Biochemist: The target is acyl carrier protein from Thermodesulfobacteriota: MGTLQNIFNNSLDEWVIMENKIKALFADVLQISSDQINDRSTPYTIEAWDSLNHLNLIASFEEEFSIDIDPEEIPLMMVSYLQFKTYILNKLG

The starting design is a 67-residue minibinder: SAEELLDALTDFAPQFLKLYREGKASEESLEKALEIFEAAAERYDGETREQIRAIREHLEEEARESQ

The predicted pose of the binder on its target:
């Protein structure tokens, strides 16, 4: 029982670390504070999140995480930070 | 959804074109943007596909005219 709970808690810690890593890279590319980013953030609430910076985000995440982002998903990743983060997490999972 | 994707692309294109005309976006970025539109179009059929391709064609045409 304690061993299963420790495994579960470690998995949650890894998830939180990954979500924080995603937010930190996102903030770094846009040159904003991580405090400005939440699941409801959009290009309308983050001025720096424009079409060009979105392509910079894609390139940076492909490099940092060694992934290939599907081109057809890229526009949907710009809908909100939640959708951006969710795609990245699913790609890593 | 097709509506959500079409809305995202409709917002993306004029914003990208403005940045491209201002010299802030490279030719490589333009080619990537056009690839994204075509990949998105291929995900759908019928009117949605044609609408996405129409936006792509307009973006490409307007970008060429700025050269």

How does it sit on the target?

Structural biologist: Every structure and binding effect here is computed, not measured. The binder engages through its first two helices. On helix 1, Leu5, Ala8 and Leu9 gather around target Pro75, while Phe12 and Phe16 cover target Ser51 and Leu55. Binder Asp11 hydrogen-bonds to target Tyr44, and binder Gln15 to target Ser51. From helix 2, Ile36, Ala39 and Arg43 line the target's Pro71 to Pro75 stretch.

Biochemist: Each step starts from the best design so far, the parent. What does E4T/A25L do?

Structural biologist: It ranks far worse. In the parent, binder Glu4 leans on target Leu76, and Ala25, in a binder loop, grazes target Leu52. The variant cannot be placed reliably, so contacts offer no explanation.

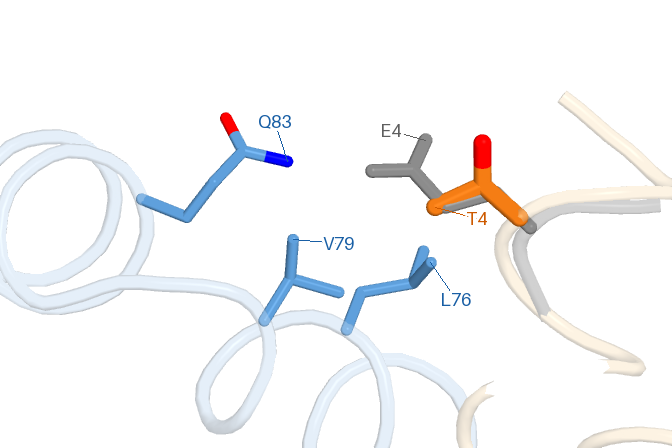
E4T near target Leu76, Val79 and Gln83, with the old side chain gray, the new one orange and target residues blue. The close-ups each come from a single predicted structure, whose polar contacts are dashed; the text counts only contacts that most of the models share.

Biochemist: And D11F/R43K?

Structural biologist: That ranks better and becomes the parent. Binder Phe11 trades a hydrogen bond for contact with target Pro43, Tyr44 and Met78, a largely nonpolar patch suited to an aromatic ring. Binder Lys43 keeps arginine's salt bridge to target Glu73. The ring is the likelier contributor, though the changes come together.

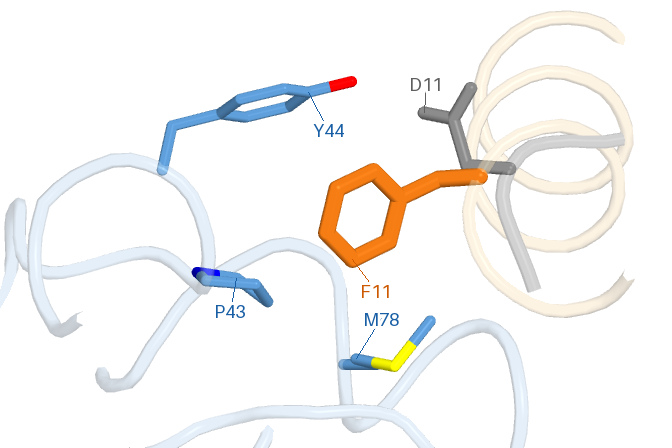
D11F with target Pro43, Tyr44 and Met78.

Biochemist: What about A8Q/I36V?

Structural biologist: It ranks about level, so the parent stays. Binder Gln8 reaches target Val79 as well as Pro75, and the smaller binder Val36 still meets target Ile74 and Pro75, leaving the interface much as it was.

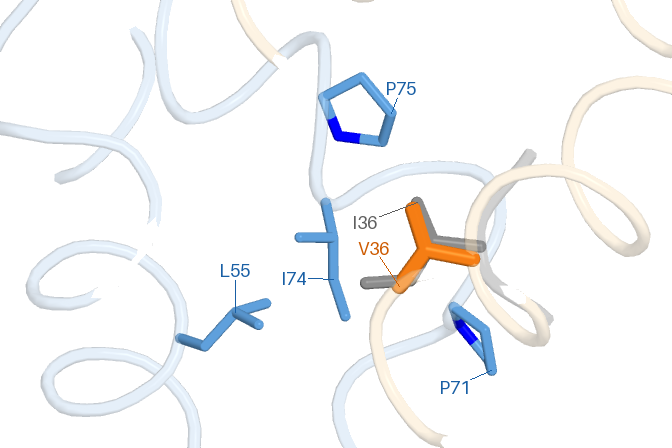
I36V with target Leu55, Pro71, Ile74 and Pro75.

Biochemist: How does F12W/I36A fare?

Structural biologist: It comes out far behind in the prediction. Both positions keep their partners, but binder Ala8 loses target Pro75 and binder Phe11 loses target Met78. A bulkier ring on one helix and a shorter side chain on the other may shift how the binder sits.

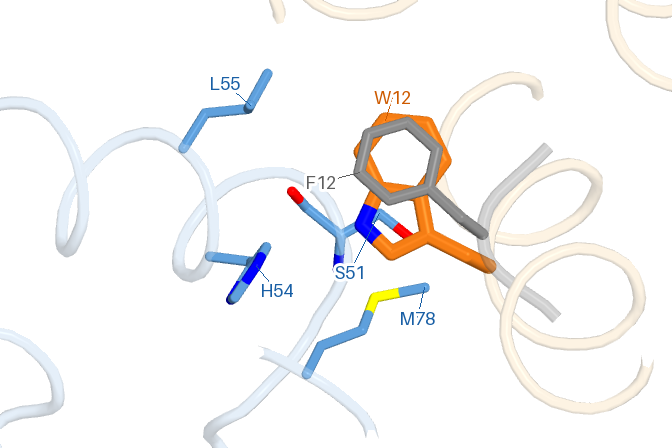
F12W with target Ser51, His54, Leu55 and Met78.

Biochemist: And I36G/K43A?

Structural biologist: The predicted effect is strongly negative, with no dependable binding arrangement. The changes strip away the side chains that met target Ile74, Pro75, Glu72 and Glu73. Glycine may also destabilize helix 2.

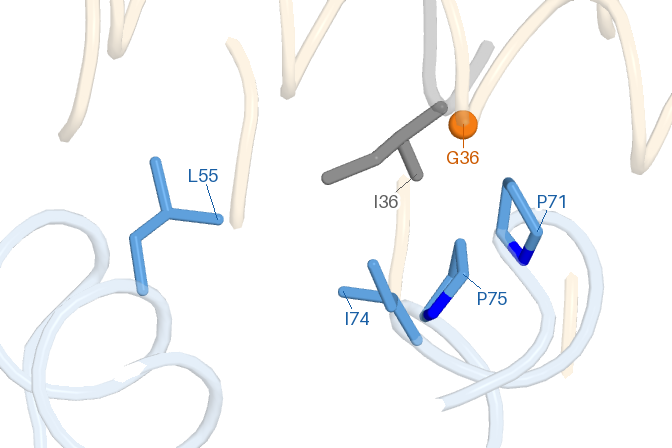
I36G with target Leu55, Pro71, Ile74 and Pro75.

Biochemist: What happens with F12R/A39E?

Structural biologist: It ranks far worse, and its placement is uncertain. In the parent, binder Phe12 lies against target Leu55 and Met78, and binder Ala39 against target Pro71 and Glu72. Arginine would bring charge into a greasy site, and glutamate would face another acid; either could hurt.

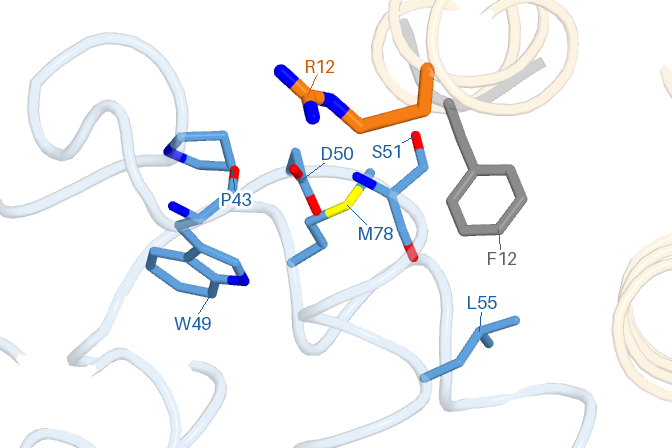
F12R, laid onto the parent's pose, with target Ser51, Leu55 and Met78 among the residues drawn.

Biochemist: What does Q15D/H58Y give?

Structural biologist: It comes out ahead in the prediction and is carried forward. Binder Asp15 keeps the hydrogen bonds to target Ser51, both backbone and side chain, despite lying near the like-charged target Asp50. Tyr58, on binder helix 3, makes no lasting contact, just like the histidine. Binder Glu4 gains target Val79, while binder Phe12 loses its backbone hydrogen bond to target Ser51. Aspartate often suits the start of a helix, where that serine sits, but the contacts do not settle which change helps.

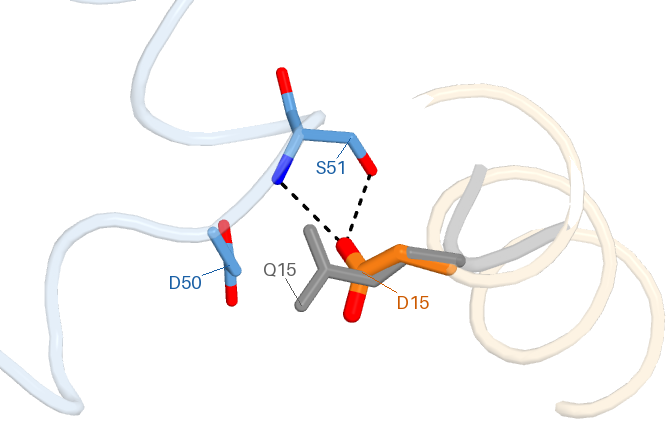
Q15D with target Asp50 and Ser51.

Biochemist: How about F12Q/A39V?

Structural biologist: It ranks worse. Binder Gln12 forms hydrogen bonds with target Ser51 and the Pro75 backbone but gives up target Leu55, and binder Phe16 loses its backbone bond to that serine. Binder Val39 keeps alanine's partners. Polar bonds seem a poor substitute for the ring's nonpolar coverage.

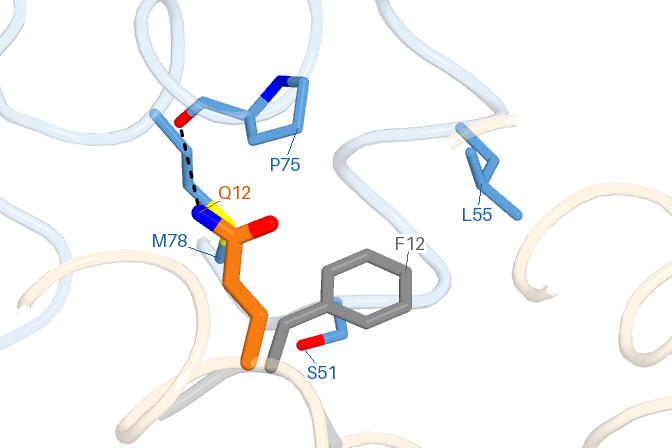
F12Q with target Ser51, Leu55, Pro75 and Met78.

Biochemist: And K32L/E35S, both on helix 2?

Structural biologist: The predicted effect is neutral, and the parent stands. Binder Leu32 rests against target Leu55, which lysine only brushed, while position 35 has no steady partner either way. The added contact brings no evident gain.

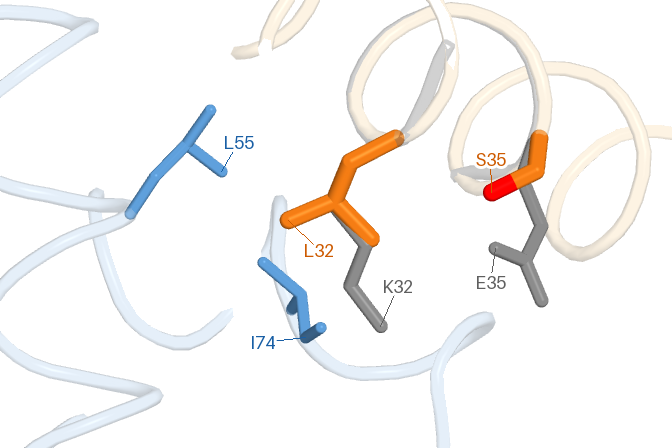
K32L/E35S with target Leu55 and Ile74.

Biochemist: What comes of L9Y/I52V?

Structural biologist: It falls far behind in the prediction. Binder Tyr9 keeps target Pro75 and hydrogen-bonds to the backbone of target Glu72; binder Val52, on helix 3, stays off the interface. Despite some gains elsewhere, binder Glu4, Leu5 and Phe12 lose target Val79, Pro75 and Met78 respectively. The larger ring may displace helix 1.

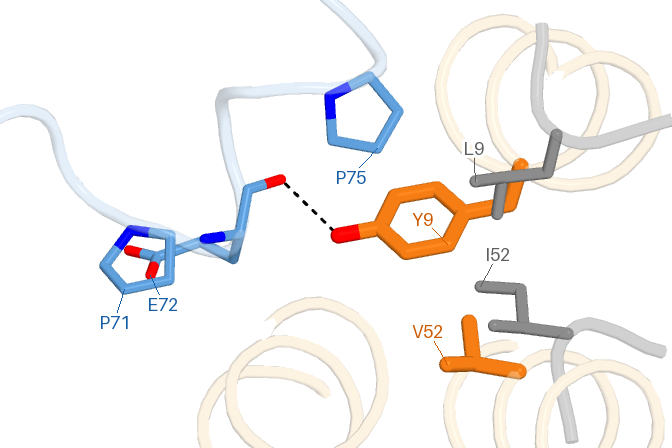
L9Y/I52V with target Pro71, Glu72 and Pro75.

Biochemist: And S29T/E31R?

Structural biologist: It ranks about the same and is not kept. Binder Thr29 skims target Leu52 and Leu55 as serine did, and position 31 still lacks a steady partner. A new hydrogen bond from binder Glu4 to target Gln83 makes no apparent difference.

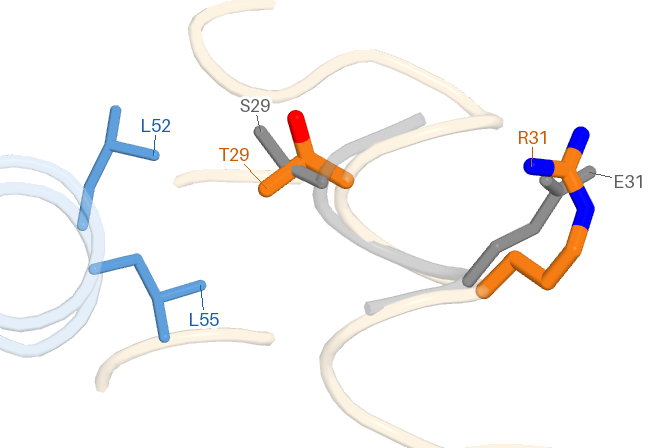
S29T/E31R with target Leu52 and Leu55.

Biochemist: What about E28A/E42A?

Structural biologist: It comes out even, leaving the parent in place. Neither helix 2 position consistently touches the target, before or after.

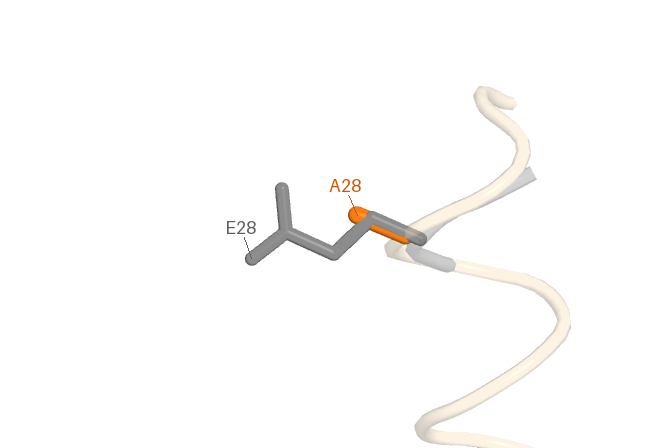
E28A, with no target residue close enough to draw.

Biochemist: How does L5S/A40R do?

Structural biologist: It ranks level with the parent, which stays. Binder Ser5 gives up most of leucine's contact with target Pro75 and Leu76. Binder Arg40 covers both, far beyond alanine's reach, and bonds to the backbone of target Glu72. It also forms a salt bridge with target Glu73 as binder Lys43 loses its own. Gains and losses may cancel.

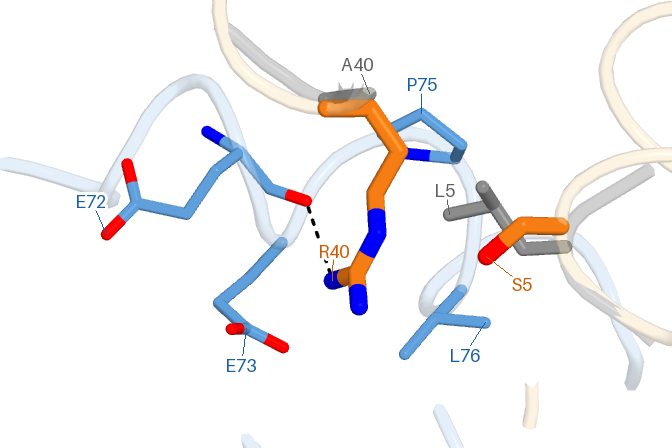
L5S/A40R with target Glu72, Glu73, Pro75 and Leu76.

Biochemist: And F11N/K43N?

Structural biologist: The predicted effect is negative. Binder Asn11 hydrogen-bonds to target Tyr44 but abandons target Pro43 and Met78. Binder Asn43 still touches target Glu72 but, being uncharged, cannot form the salt bridge to target Glu73. Either loss could matter.

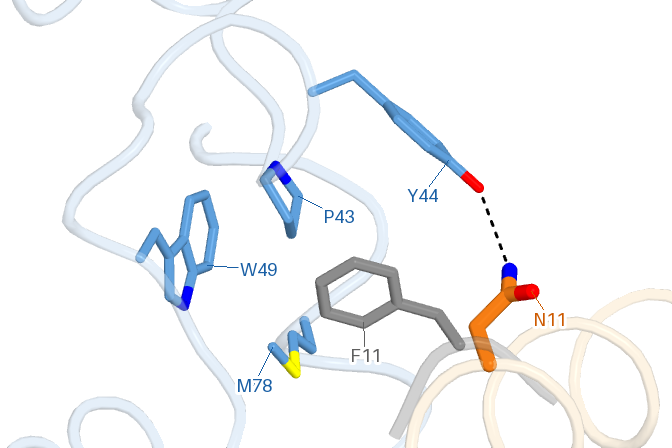
F11N with target Pro43, Tyr44, Trp49 and Met78.

Biochemist: What does E4I/A25Y do?

Structural biologist: It ranks far worse. Binder Ile4 retains target Val79, and binder Tyr25 adds hydrogen bonds to target Ser51 and Leu52, while binder Phe16 loses its packing against that serine. Tyrosine may crowd the site, though the contacts hardly explain so large a drop.

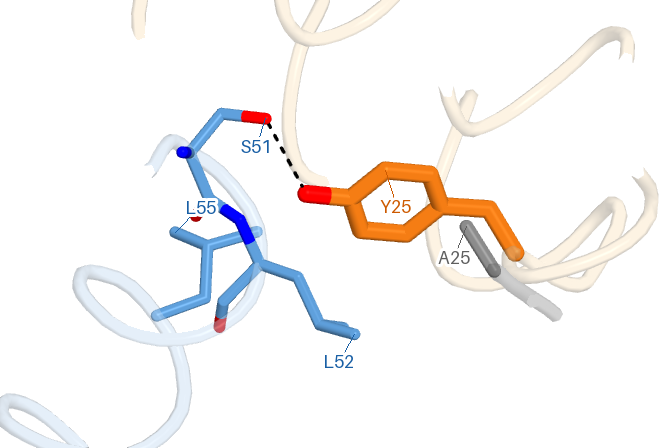
A25Y with target Ser51, Leu52 and Leu55.

Biochemist: How about L9Y/A40L?

Structural biologist: The predicted effect is large and negative. Binder Tyr9 has no stable partner, binder Leu5 also loses target Pro75, and binder Glu4 loses target Val79. Binder Leu40 meets target Glu72, and contacts appear elsewhere, but the start of helix 1 again seems unseated.

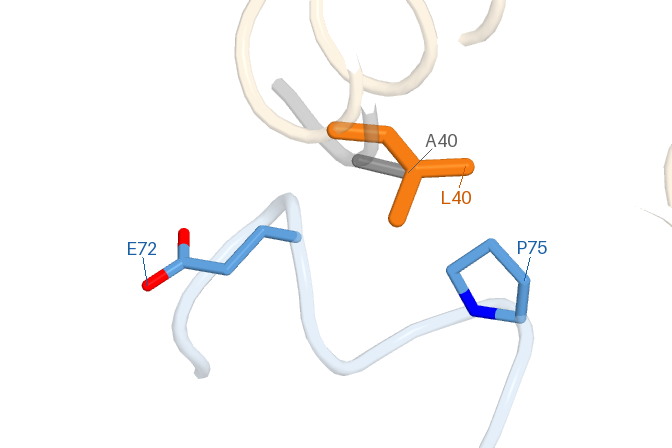
A40L with target Glu72 and Pro75.

Biochemist: And L9F/Y44E?

Structural biologist: It comes out behind in the prediction. Binder Phe9 still touches target Pro75, and the binder's loop position 44 remains off the interface, but binder Lys43 loses its salt bridge to target Glu73. The ring may fit poorly, or the new glutamate may divert its neighboring lysine.

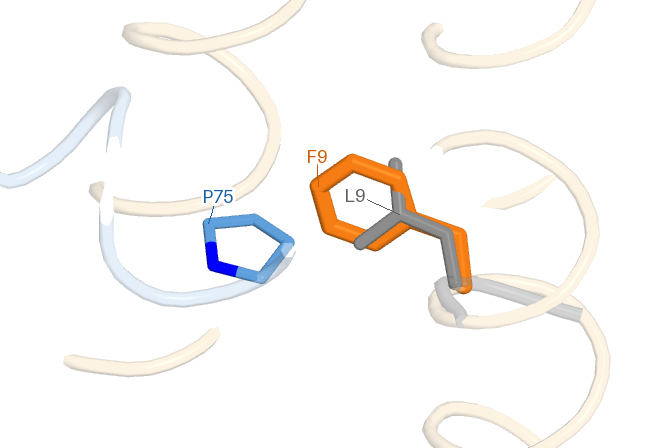
L9F with target Pro75.

Biochemist: What happens with L5Q/A40L?

Structural biologist: It ranks worse. Binder Gln5 keeps target Leu76 but loses target Pro75. Binder Leu40 now lies against that proline, apparently without making up the difference.

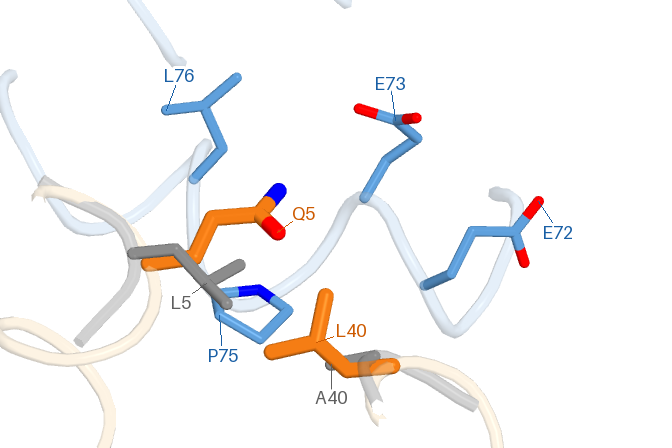
L5Q/A40L with target Glu72, Glu73, Pro75 and Leu76.

Biochemist: Which design is best overall?

Structural biologist: The one carrying D11F/Q15D/R43K/H58Y, which ranks far better than the start and has a confidently predicted interface: SAEELLDALTFFAPDFLKLYREGKASEESLEKALEIFEAAAEKYDGETREQIRAIREYLEEEARESQ

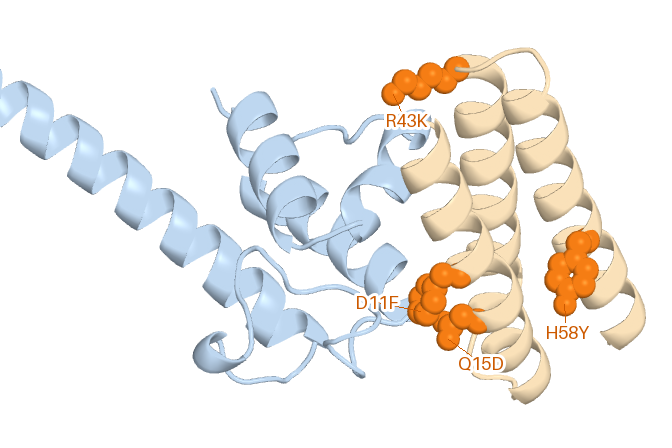
The final complex, with the target pale blue, the binder pale orange and side chains that differ from the start as orange spheres.

Biochemist: So what does this target want from a binder?

Structural biologist: Changes come in pairs, so single-position preferences are inferences. The predictions favor a nonpolar face of well-matched size: binder Phe11 over target Pro43, Tyr44 and Met78; binder Phe12 against target Leu55 and Met78; and aliphatic side chains at binder positions 5, 9 and 36 around target Pro75. Valine appears tolerable at 36, as does serine at 5 when paired with arginine at 40. At the edges, they favor a hydrogen-bond acceptor such as binder Asp15 for target Ser51, and a positive side chain such as binder Lys43 for target Glu73.

On the binder, they disfavor variants with aromatics at 9; tryptophan, arginine or glutamine at 12; alanine or glycine at 36; leucine at 40; or a bulky residue at 25 together with loss of Glu4. Extra hydrogen bonds do not by themselves improve predicted binding, especially when the nonpolar contacts suffer.